Designing an antibody against a Streptomyces carrier domain

A surface that mixes exposed hydrocarbon with charged and polar groups poses a chemical problem: a binder has to cover the oily parts while replacing the hydrogen bonds that the polar parts lose when water leaves. The site on this carrier domain-containing protein from Streptomyces was such a surface, largely helical, with leucines and phenylalanines alongside a serine and an arginine.

The target sequence was: MNNSLDAVLETYGKVVGTSEVGAESDFFEIGGHSLLVMEVISVLRAEHGVTVPARQFLTDARAQAVAAACVAVEDA

The starting antibody, an Fv with heavy and light variable domains, was: VH: QITLKESGPTLVKPTQTLTLTCSFSGFSATDENVLVGWIRQPPGKALEWLALILLGVPDFHTTSLKTRLTISKDTSKNQVVLTMTNMDPVDTATYYCARIYLPDNGGARGVDIWGQGTTVTVSS VL: ELVLTQPPSVSAAPGQKVTISCSGSSSNIGRVFISWYQQLPGTAPKLLIYDDNKRPSGIPDRFSGSKSGTSATLGITGLQTGDEADYYCGTFVRSERMVVFGGGTELTVL

All structures and binding changes described here were predictions of a computational model, not experimental observations. Residues were numbered sequentially along each chain rather than by an antibody scheme, and those labelled heavy or light belonged to the binder.

At the start, heavy Glu32 formed a salt bridge with target Arg55, and heavy Asn33 hydrogen-bonded to the same arginine. Heavy Leu35, heavy Phe60, light Phe92 and light Arg94 gathered around target Leu58, while light Arg31 and light Phe33 met the stretch from target His33 to Met38. Each variant was made from the template, meaning the best design up to that point.

Variant 1. With light p.Arg94Phe, in CDR-L3, computed binding went up. The arginine had rested against target Phe28, Phe57 and Leu58. The phenylalanine gave up target Phe57, kept the others, and reached target Ser34, Val37 and Ala54, with a backbone hydrogen bond to the serine. An aromatic ring probably suited this mostly nonpolar patch better than a charge did. Elsewhere, heavy Leu102 replaced heavy Leu35 against target Leu58, heavy Asp104 gained a backbone-to-backbone hydrogen bond with target Ala54, and light Arg97 lost its bond to target Thr59. This variant became the template.

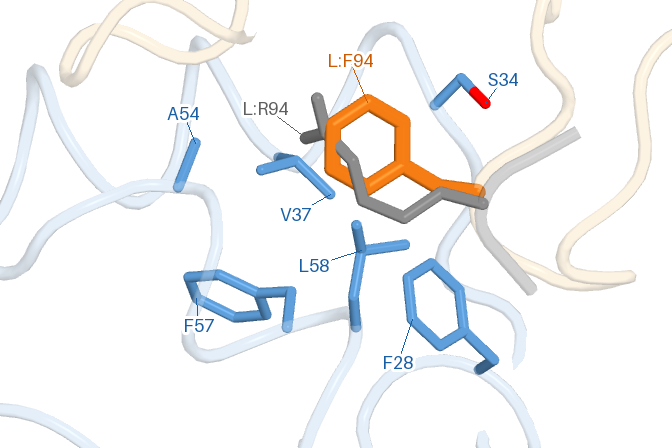
Light p.Arg94Phe among target Phe28, Ser34, Val37, Ala54, Phe57 and Leu58, with the old side chain gray, the new one orange and the target residues blue. Dashes in these pictures mark polar contacts in a single prediction; the text follows the consensus of the predictions, so the two can differ.

Variant 2. Light p.Val32Met, in CDR-L1, was predicted to be tolerated, without improving on the template. The valine had only grazed target Ser34 and Leu35, and the longer methionine found no lasting contact, so little seemed to depend on this side chain. The edit was not kept.

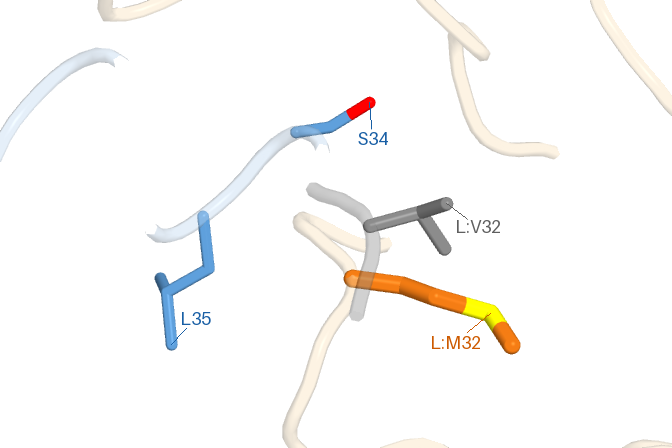
Light p.Val32Met beside target Ser34 and Leu35.

Variant 3. Heavy p.Leu102Gln, in CDR-H3, sent computed binding down. The leucine had lain against target Leu58, whereas the glutamine merely brushed that residue and target Ala54. A polar amide was probably a poorer neighbor for a hydrocarbon side chain, which could offer it no hydrogen bond. The template retained leucine.

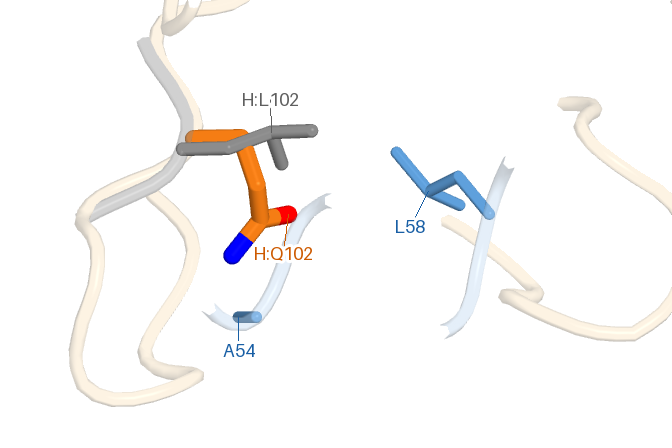
Heavy p.Leu102Gln with target Ala54 and Leu58.

Variant 4. Light p.Val32Pro was predicted to be severely damaging and was discarded. The proline kept a faint contact with target Ser34, but neighboring light Arg31 lost its backbone-to-backbone hydrogen bond to that serine. Since methionine had been tolerated here, the likely cause was the proline ring constraining the backbone of CDR-L1, rather than the absence of valine.

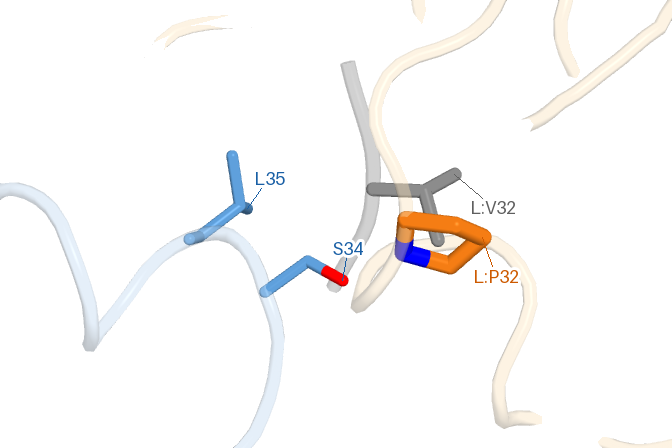
Light p.Val32Pro near target Ser34 and Leu35.

Variant 5. After heavy p.Phe60Met, in CDR-H2, computed binding stayed about level. The ring had covered parts of target Leu58 and Thr59, while the methionine made no persistent contact. That packing was apparently dispensable, a reminder that a visible contact need not contribute much. The template was unchanged.

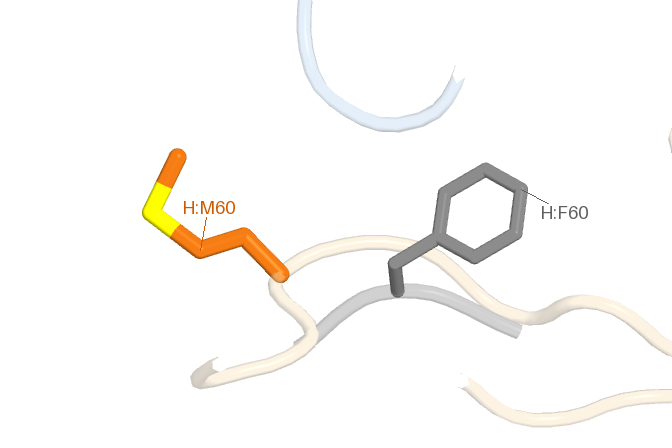
Heavy p.Phe60Met, with the old binder superimposed on the new pose and no target residue near enough to draw.

Variant 6. Heavy p.Glu32Trp in CDR-H1, heavy p.Asp104Met in CDR-H3 and light p.Arg31Asn in CDR-L1 came together, and computed binding went far down. In the template, both acids had formed salt bridges with target Arg55, and light Arg31 had touched target His33 and bonded to the backbone of target Ser34 and Leu35. The variant could not be placed reliably on the target. Removing the negative charges was a plausible cause, but the combination could not apportion blame. None of the edits was kept.

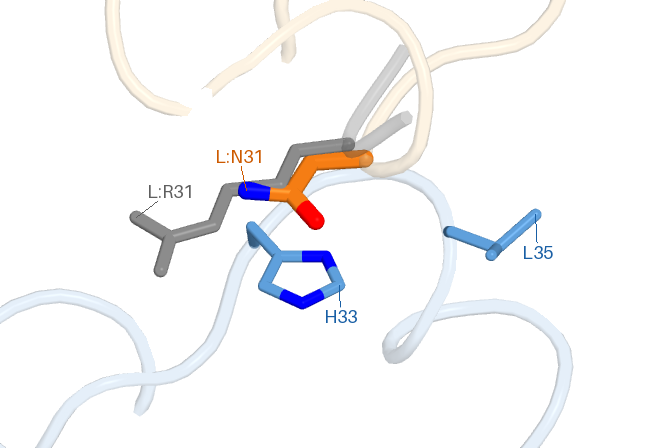
Light p.Arg31Asn with target His33 and Leu35.

Variant 7. Heavy p.Glu32Trp, taken alone, was predicted to be highly damaging and was also dropped. The glutamate had lain along target Arg55 and paired with its charge; with tryptophan, the arrangement of the complex became uncertain. This edit was thus sufficient for a large loss, perhaps through missing charge, added bulk or both. That did not show its earlier companions to be harmless.

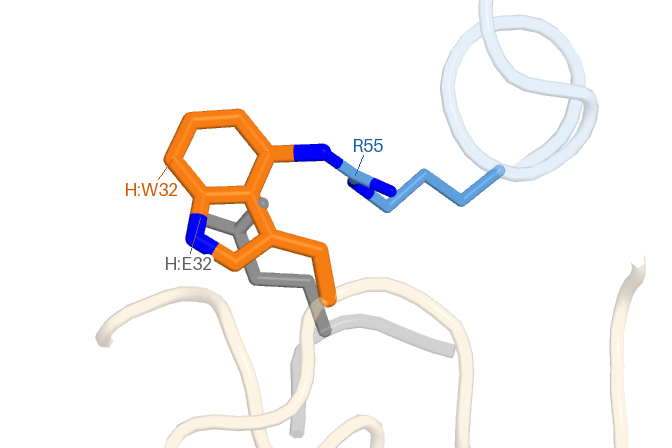
Heavy p.Glu32Trp beside target Arg55.

Variant 8. With heavy p.Leu102Asp, computed binding went down steeply, and the template stood. No dependable structure emerged to show what replaced the leucine's contact with target Leu58. Still, the order of leucine, then glutamine, then aspartate fitted the rising cost of taking a side chain out of water and setting it against hydrocarbon.

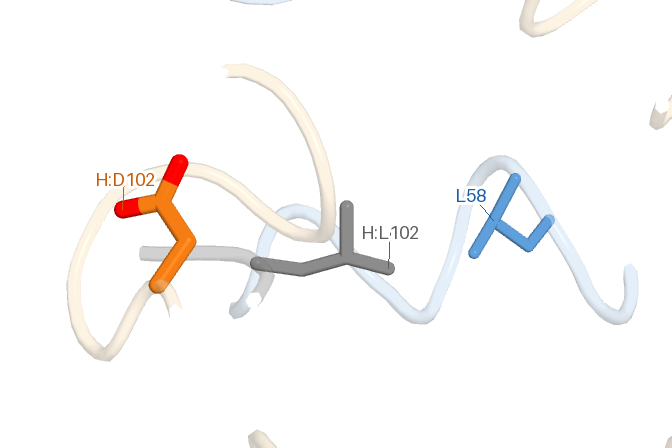
Heavy p.Leu102Asp with target Leu58.

Variant 9. Heavy p.Leu54Tyr, in CDR-H2, was predicted to do great damage and was rejected. The leucine had made only glancing contact with target Thr59, and the tyrosine variant had no trustworthy placement. The contacts did not explain so large a loss, though there may have been too little room for a rigid aromatic ring.

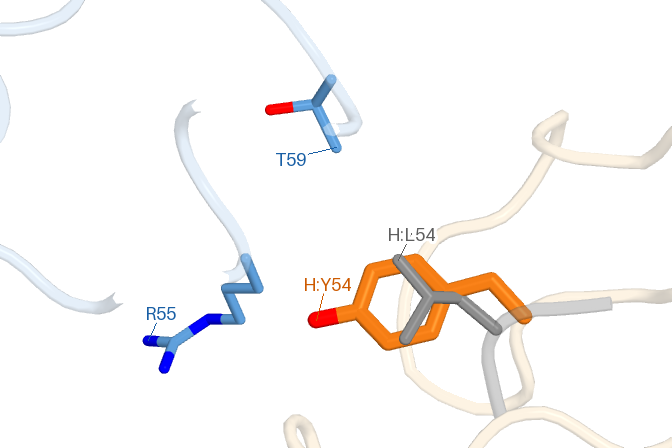
Heavy p.Leu54Tyr near target Arg55 and Thr59.

Variant 10. Heavy p.Asn33Phe, in CDR-H1, drove computed binding far down. The asparagine's hydrogen bond to target Arg55 disappeared, and the phenylalanine only skimmed target Pro53 and Arg55. Together with variant 7, this suggested that the arginine was better served by polar partners than by large aromatic ones. The asparagine stayed.

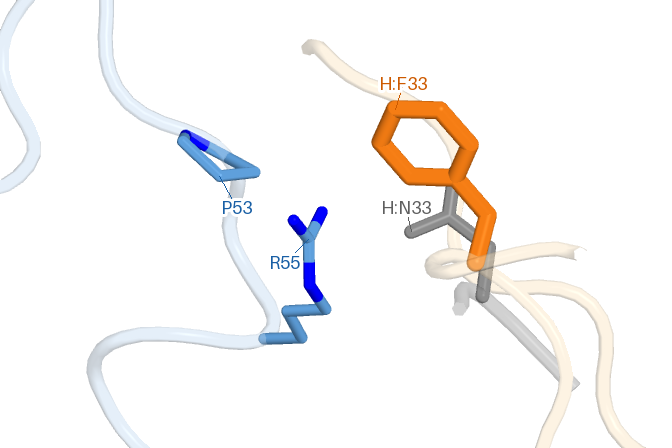
Heavy p.Asn33Phe with target Pro53 and Arg55.

Variant 11. Heavy p.Pro58Asp, in CDR-H2, was predicted to be advantageous and entered the template. Neither the proline nor the aspartate held a consistent contact with the target. The only gain was on the other chain, where light Arg97 formed a hydrogen bond to the backbone of target Phe57. The benefit may have been indirect, through altered loop flexibility or charge, but the contacts did not establish a mechanism.

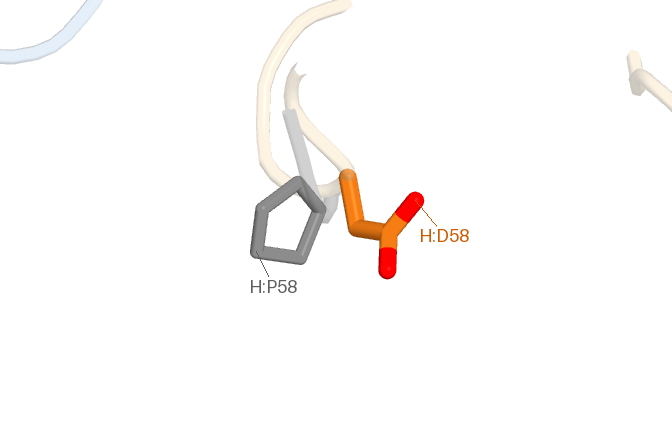
Heavy p.Pro58Asp, with no target residue close enough to be shown.

Variant 12. Light p.Arg31Gly left computed binding essentially unchanged. The arginine's packing against target His33 gave way to a hydrogen bond from the glycine backbone, and the backbone-to-backbone bonds with target Ser34 and Leu35 survived. Because the whole side chain could go, this position appeared to work mainly through its main chain. The template kept arginine.

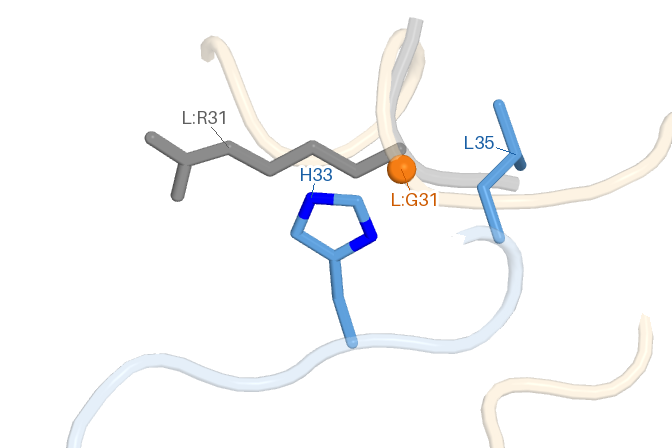
Light p.Arg31Gly beside target His33 and Leu35.

Variant 13. Light p.Val32Thr was predicted to be neutral and was not carried forward. Threonine, branched like valine but bearing a hydroxyl, made the same marginal contacts with target Ser34 and Leu35. Of the replacements here, only proline had hurt, which supported the idea that backbone geometry mattered more than side-chain polarity.

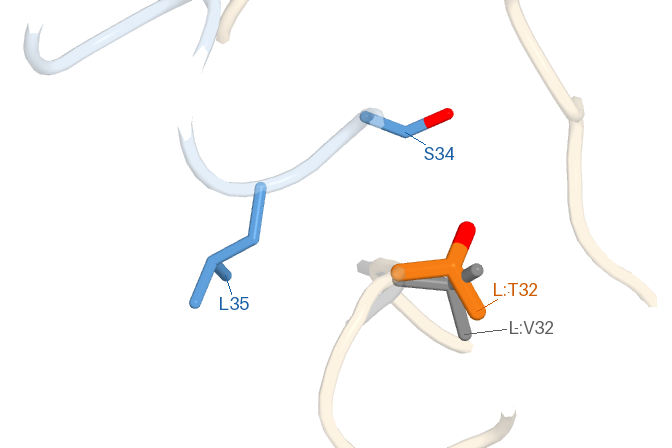
Light p.Val32Thr with target Ser34 and Leu35.

Variant 14. When heavy p.Pro103Met was made in CDR-H3, computed binding went down. Old and new residues alike scarcely reached target Ala54, but their neighbors lost contacts: heavy Leu102 left target Leu58, and heavy Asp104 lost its packing with target Pro53 and its backbone bond to target Ala54. The proline, which was retained, may have helped set the shape of the loop.

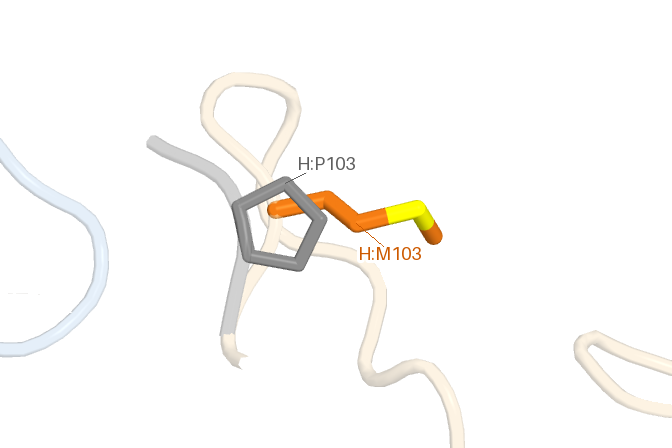
Heavy p.Pro103Met, with no target residue within drawing distance.

Variant 15. Light p.Phe33Leu in CDR-L1, with light p.Phe94Arg and light p.Ser95Phe in CDR-L3, was predicted to be very damaging. The smaller light Leu33 kept target Leu35 but lost target Met38. The restored light Arg94 held only target Phe28, which light Phe95 also touched, as the serine had. Heavy Leu102 left target Leu58, light Arg31 lost its bond to target Leu35, and light Arg97 switched a hydrogen bond from target Phe57 to Thr59. Undoing variant 1 probably contributed, though the edits were not separated here. All were dropped.

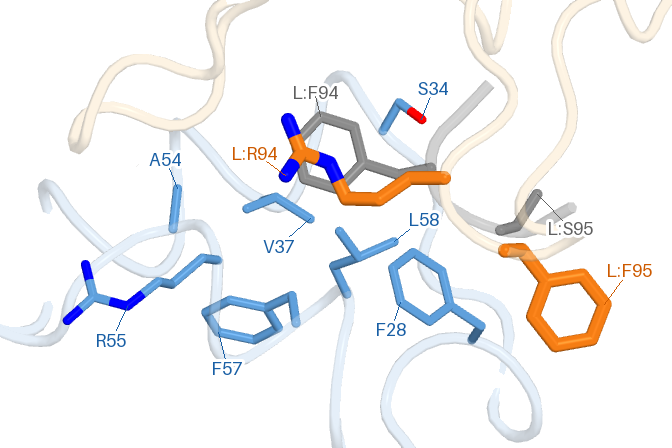
Light p.Phe94Arg and light p.Ser95Phe among target Phe28, Ser34, Val37, Ala54, Arg55, Phe57 and Leu58.

Variant 16. Heavy p.Val57Glu in CDR-H2, heavy p.Arg109Asn in CDR-H3 and light p.Val99Ala in CDR-L3 were together predicted to be tolerated, leaving the template in place. Heavy Val57 had lightly touched target Arg55 and Thr59, whereas the glutamate made no stable contact, and the other positions had none before or after. Heavy Leu102 and heavy Asp104 lost the same contacts as in variant 14, this time without a net penalty, so those losses alone were an unreliable guide to the outcome.

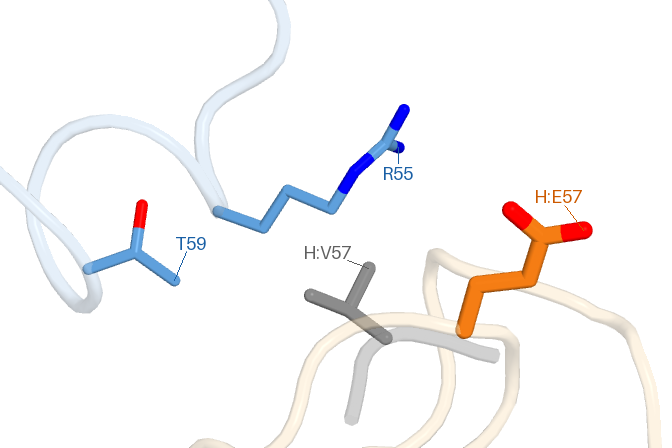
Heavy p.Val57Glu near target Arg55 and Thr59.

Variant 17. With heavy p.Val36Leu in CDR-H1, heavy p.Val57Glu in CDR-H2 and heavy p.Asn105Ser in CDR-H3, computed binding went up, and all three joined the template. Neither heavy Leu36 nor heavy Glu57 engaged the target steadily, and heavy Ser105, like the asparagine, just grazed target Met38 and Ile41. Elsewhere, heavy Asp58 settled against target Thr59 and light Phe33 against target Ser34, while light Arg31 lost its bond to target Leu35 and light Phe94 left target Ala54. This suggested a small readjustment across the interface, for which no single edit could be credited.

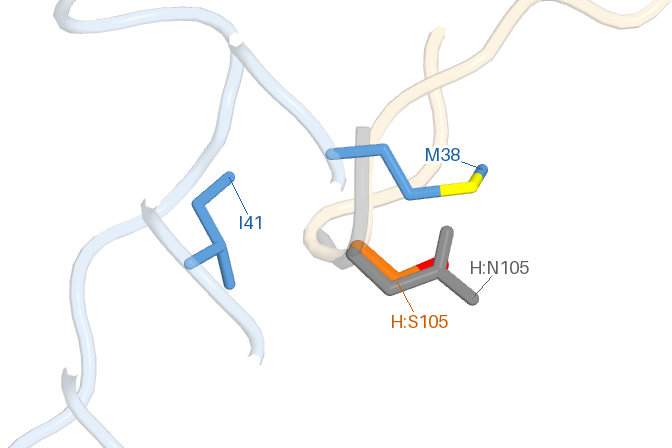
Heavy p.Asn105Ser with target Met38 and Ile41.

Variant 18. Heavy p.Asp104Thr was predicted to be damaging and was not adopted. The aspartate had leaned on target Pro53, bonded to the backbone of target Ala54 and formed a salt bridge with target Arg55. Threonine managed only slight contact with target Ile41, Val52 and Pro53. The light chain reverted to the contacts it had held before variant 17, which apparently did not make up for the lost charge pair and backbone bond.

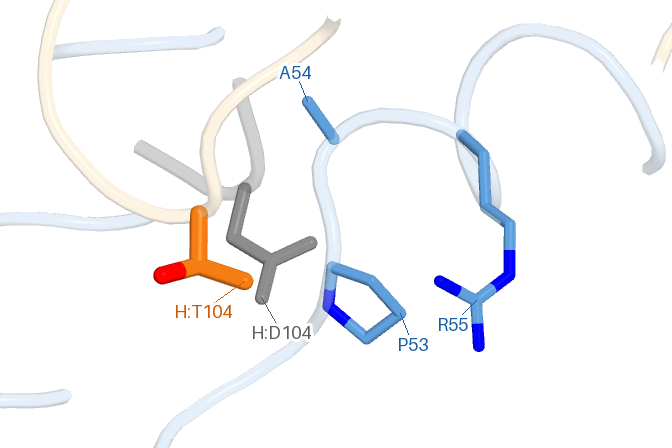
Heavy p.Asp104Thr beside target Pro53, Ala54 and Arg55.

The best design overall was variant 17, which carried light p.Arg94Phe together with heavy p.Val36Leu, p.Val57Glu, p.Pro58Asp and p.Asn105Ser. Its computed binding was far above that of the starting antibody, and its interface was predicted with confidence.

Its sequence was: VH: QITLKESGPTLVKPTQTLTLTCSFSGFSATDENVLLGWIRQPPGKALEWLALILLGEDDFHTTSLKTRLTISKDTSKNQVVLTMTNMDPVDTATYYCARIYLPDSGGARGVDIWGQGTTVTVSS VL: ELVLTQPPSVSAAPGQKVTISCSGSSSNIGRVFISWYQQLPGTAPKLLIYDDNKRPSGIPDRFSGSKSGTSATLGITGLQTGDEADYYCGTFVFSERMVVFGGGTELTVL

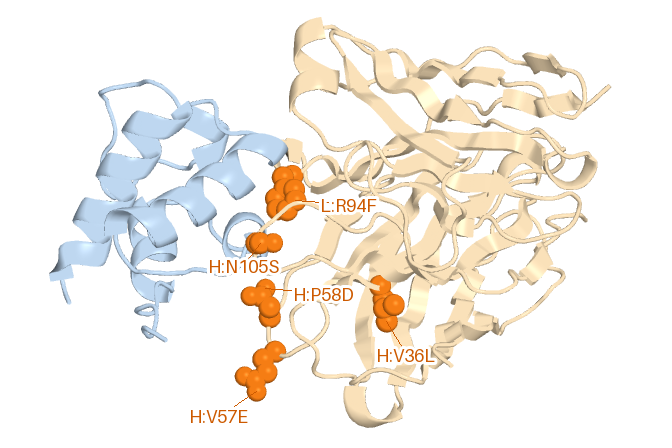
The whole final complex, with the target pale blue, the binder pale orange and the side chains that differ from the start as orange spheres.

The predictions favored a binder that met each part of this site with matching chemistry. On the nonpolar side, they preferred phenylalanine to arginine at light 94, spanning target Phe28, Val37 and Leu58, and leucine to polar or acidic residues at heavy 102, also against target Leu58. Light Phe33 covered target Leu35 and Met38, and light Phe92 and light Arg97 added contacts at target Leu58, although none of these was tested alone. Around target Arg55, the predictions favored acids at heavy 32 and heavy 104 and a small hydrogen-bonding side chain at heavy 33. At target Ser34, the backbone of light 31 seemed to matter more than its side chain.

The changes they disfavored were large aromatics at heavy 32, 33 and 54, polar groups at heavy 102, and loss of the acid at heavy 104. Proline had to be judged position by position: the predictions favored keeping it at heavy 103, exchanging it for aspartate at heavy 58, and avoiding it at light 32.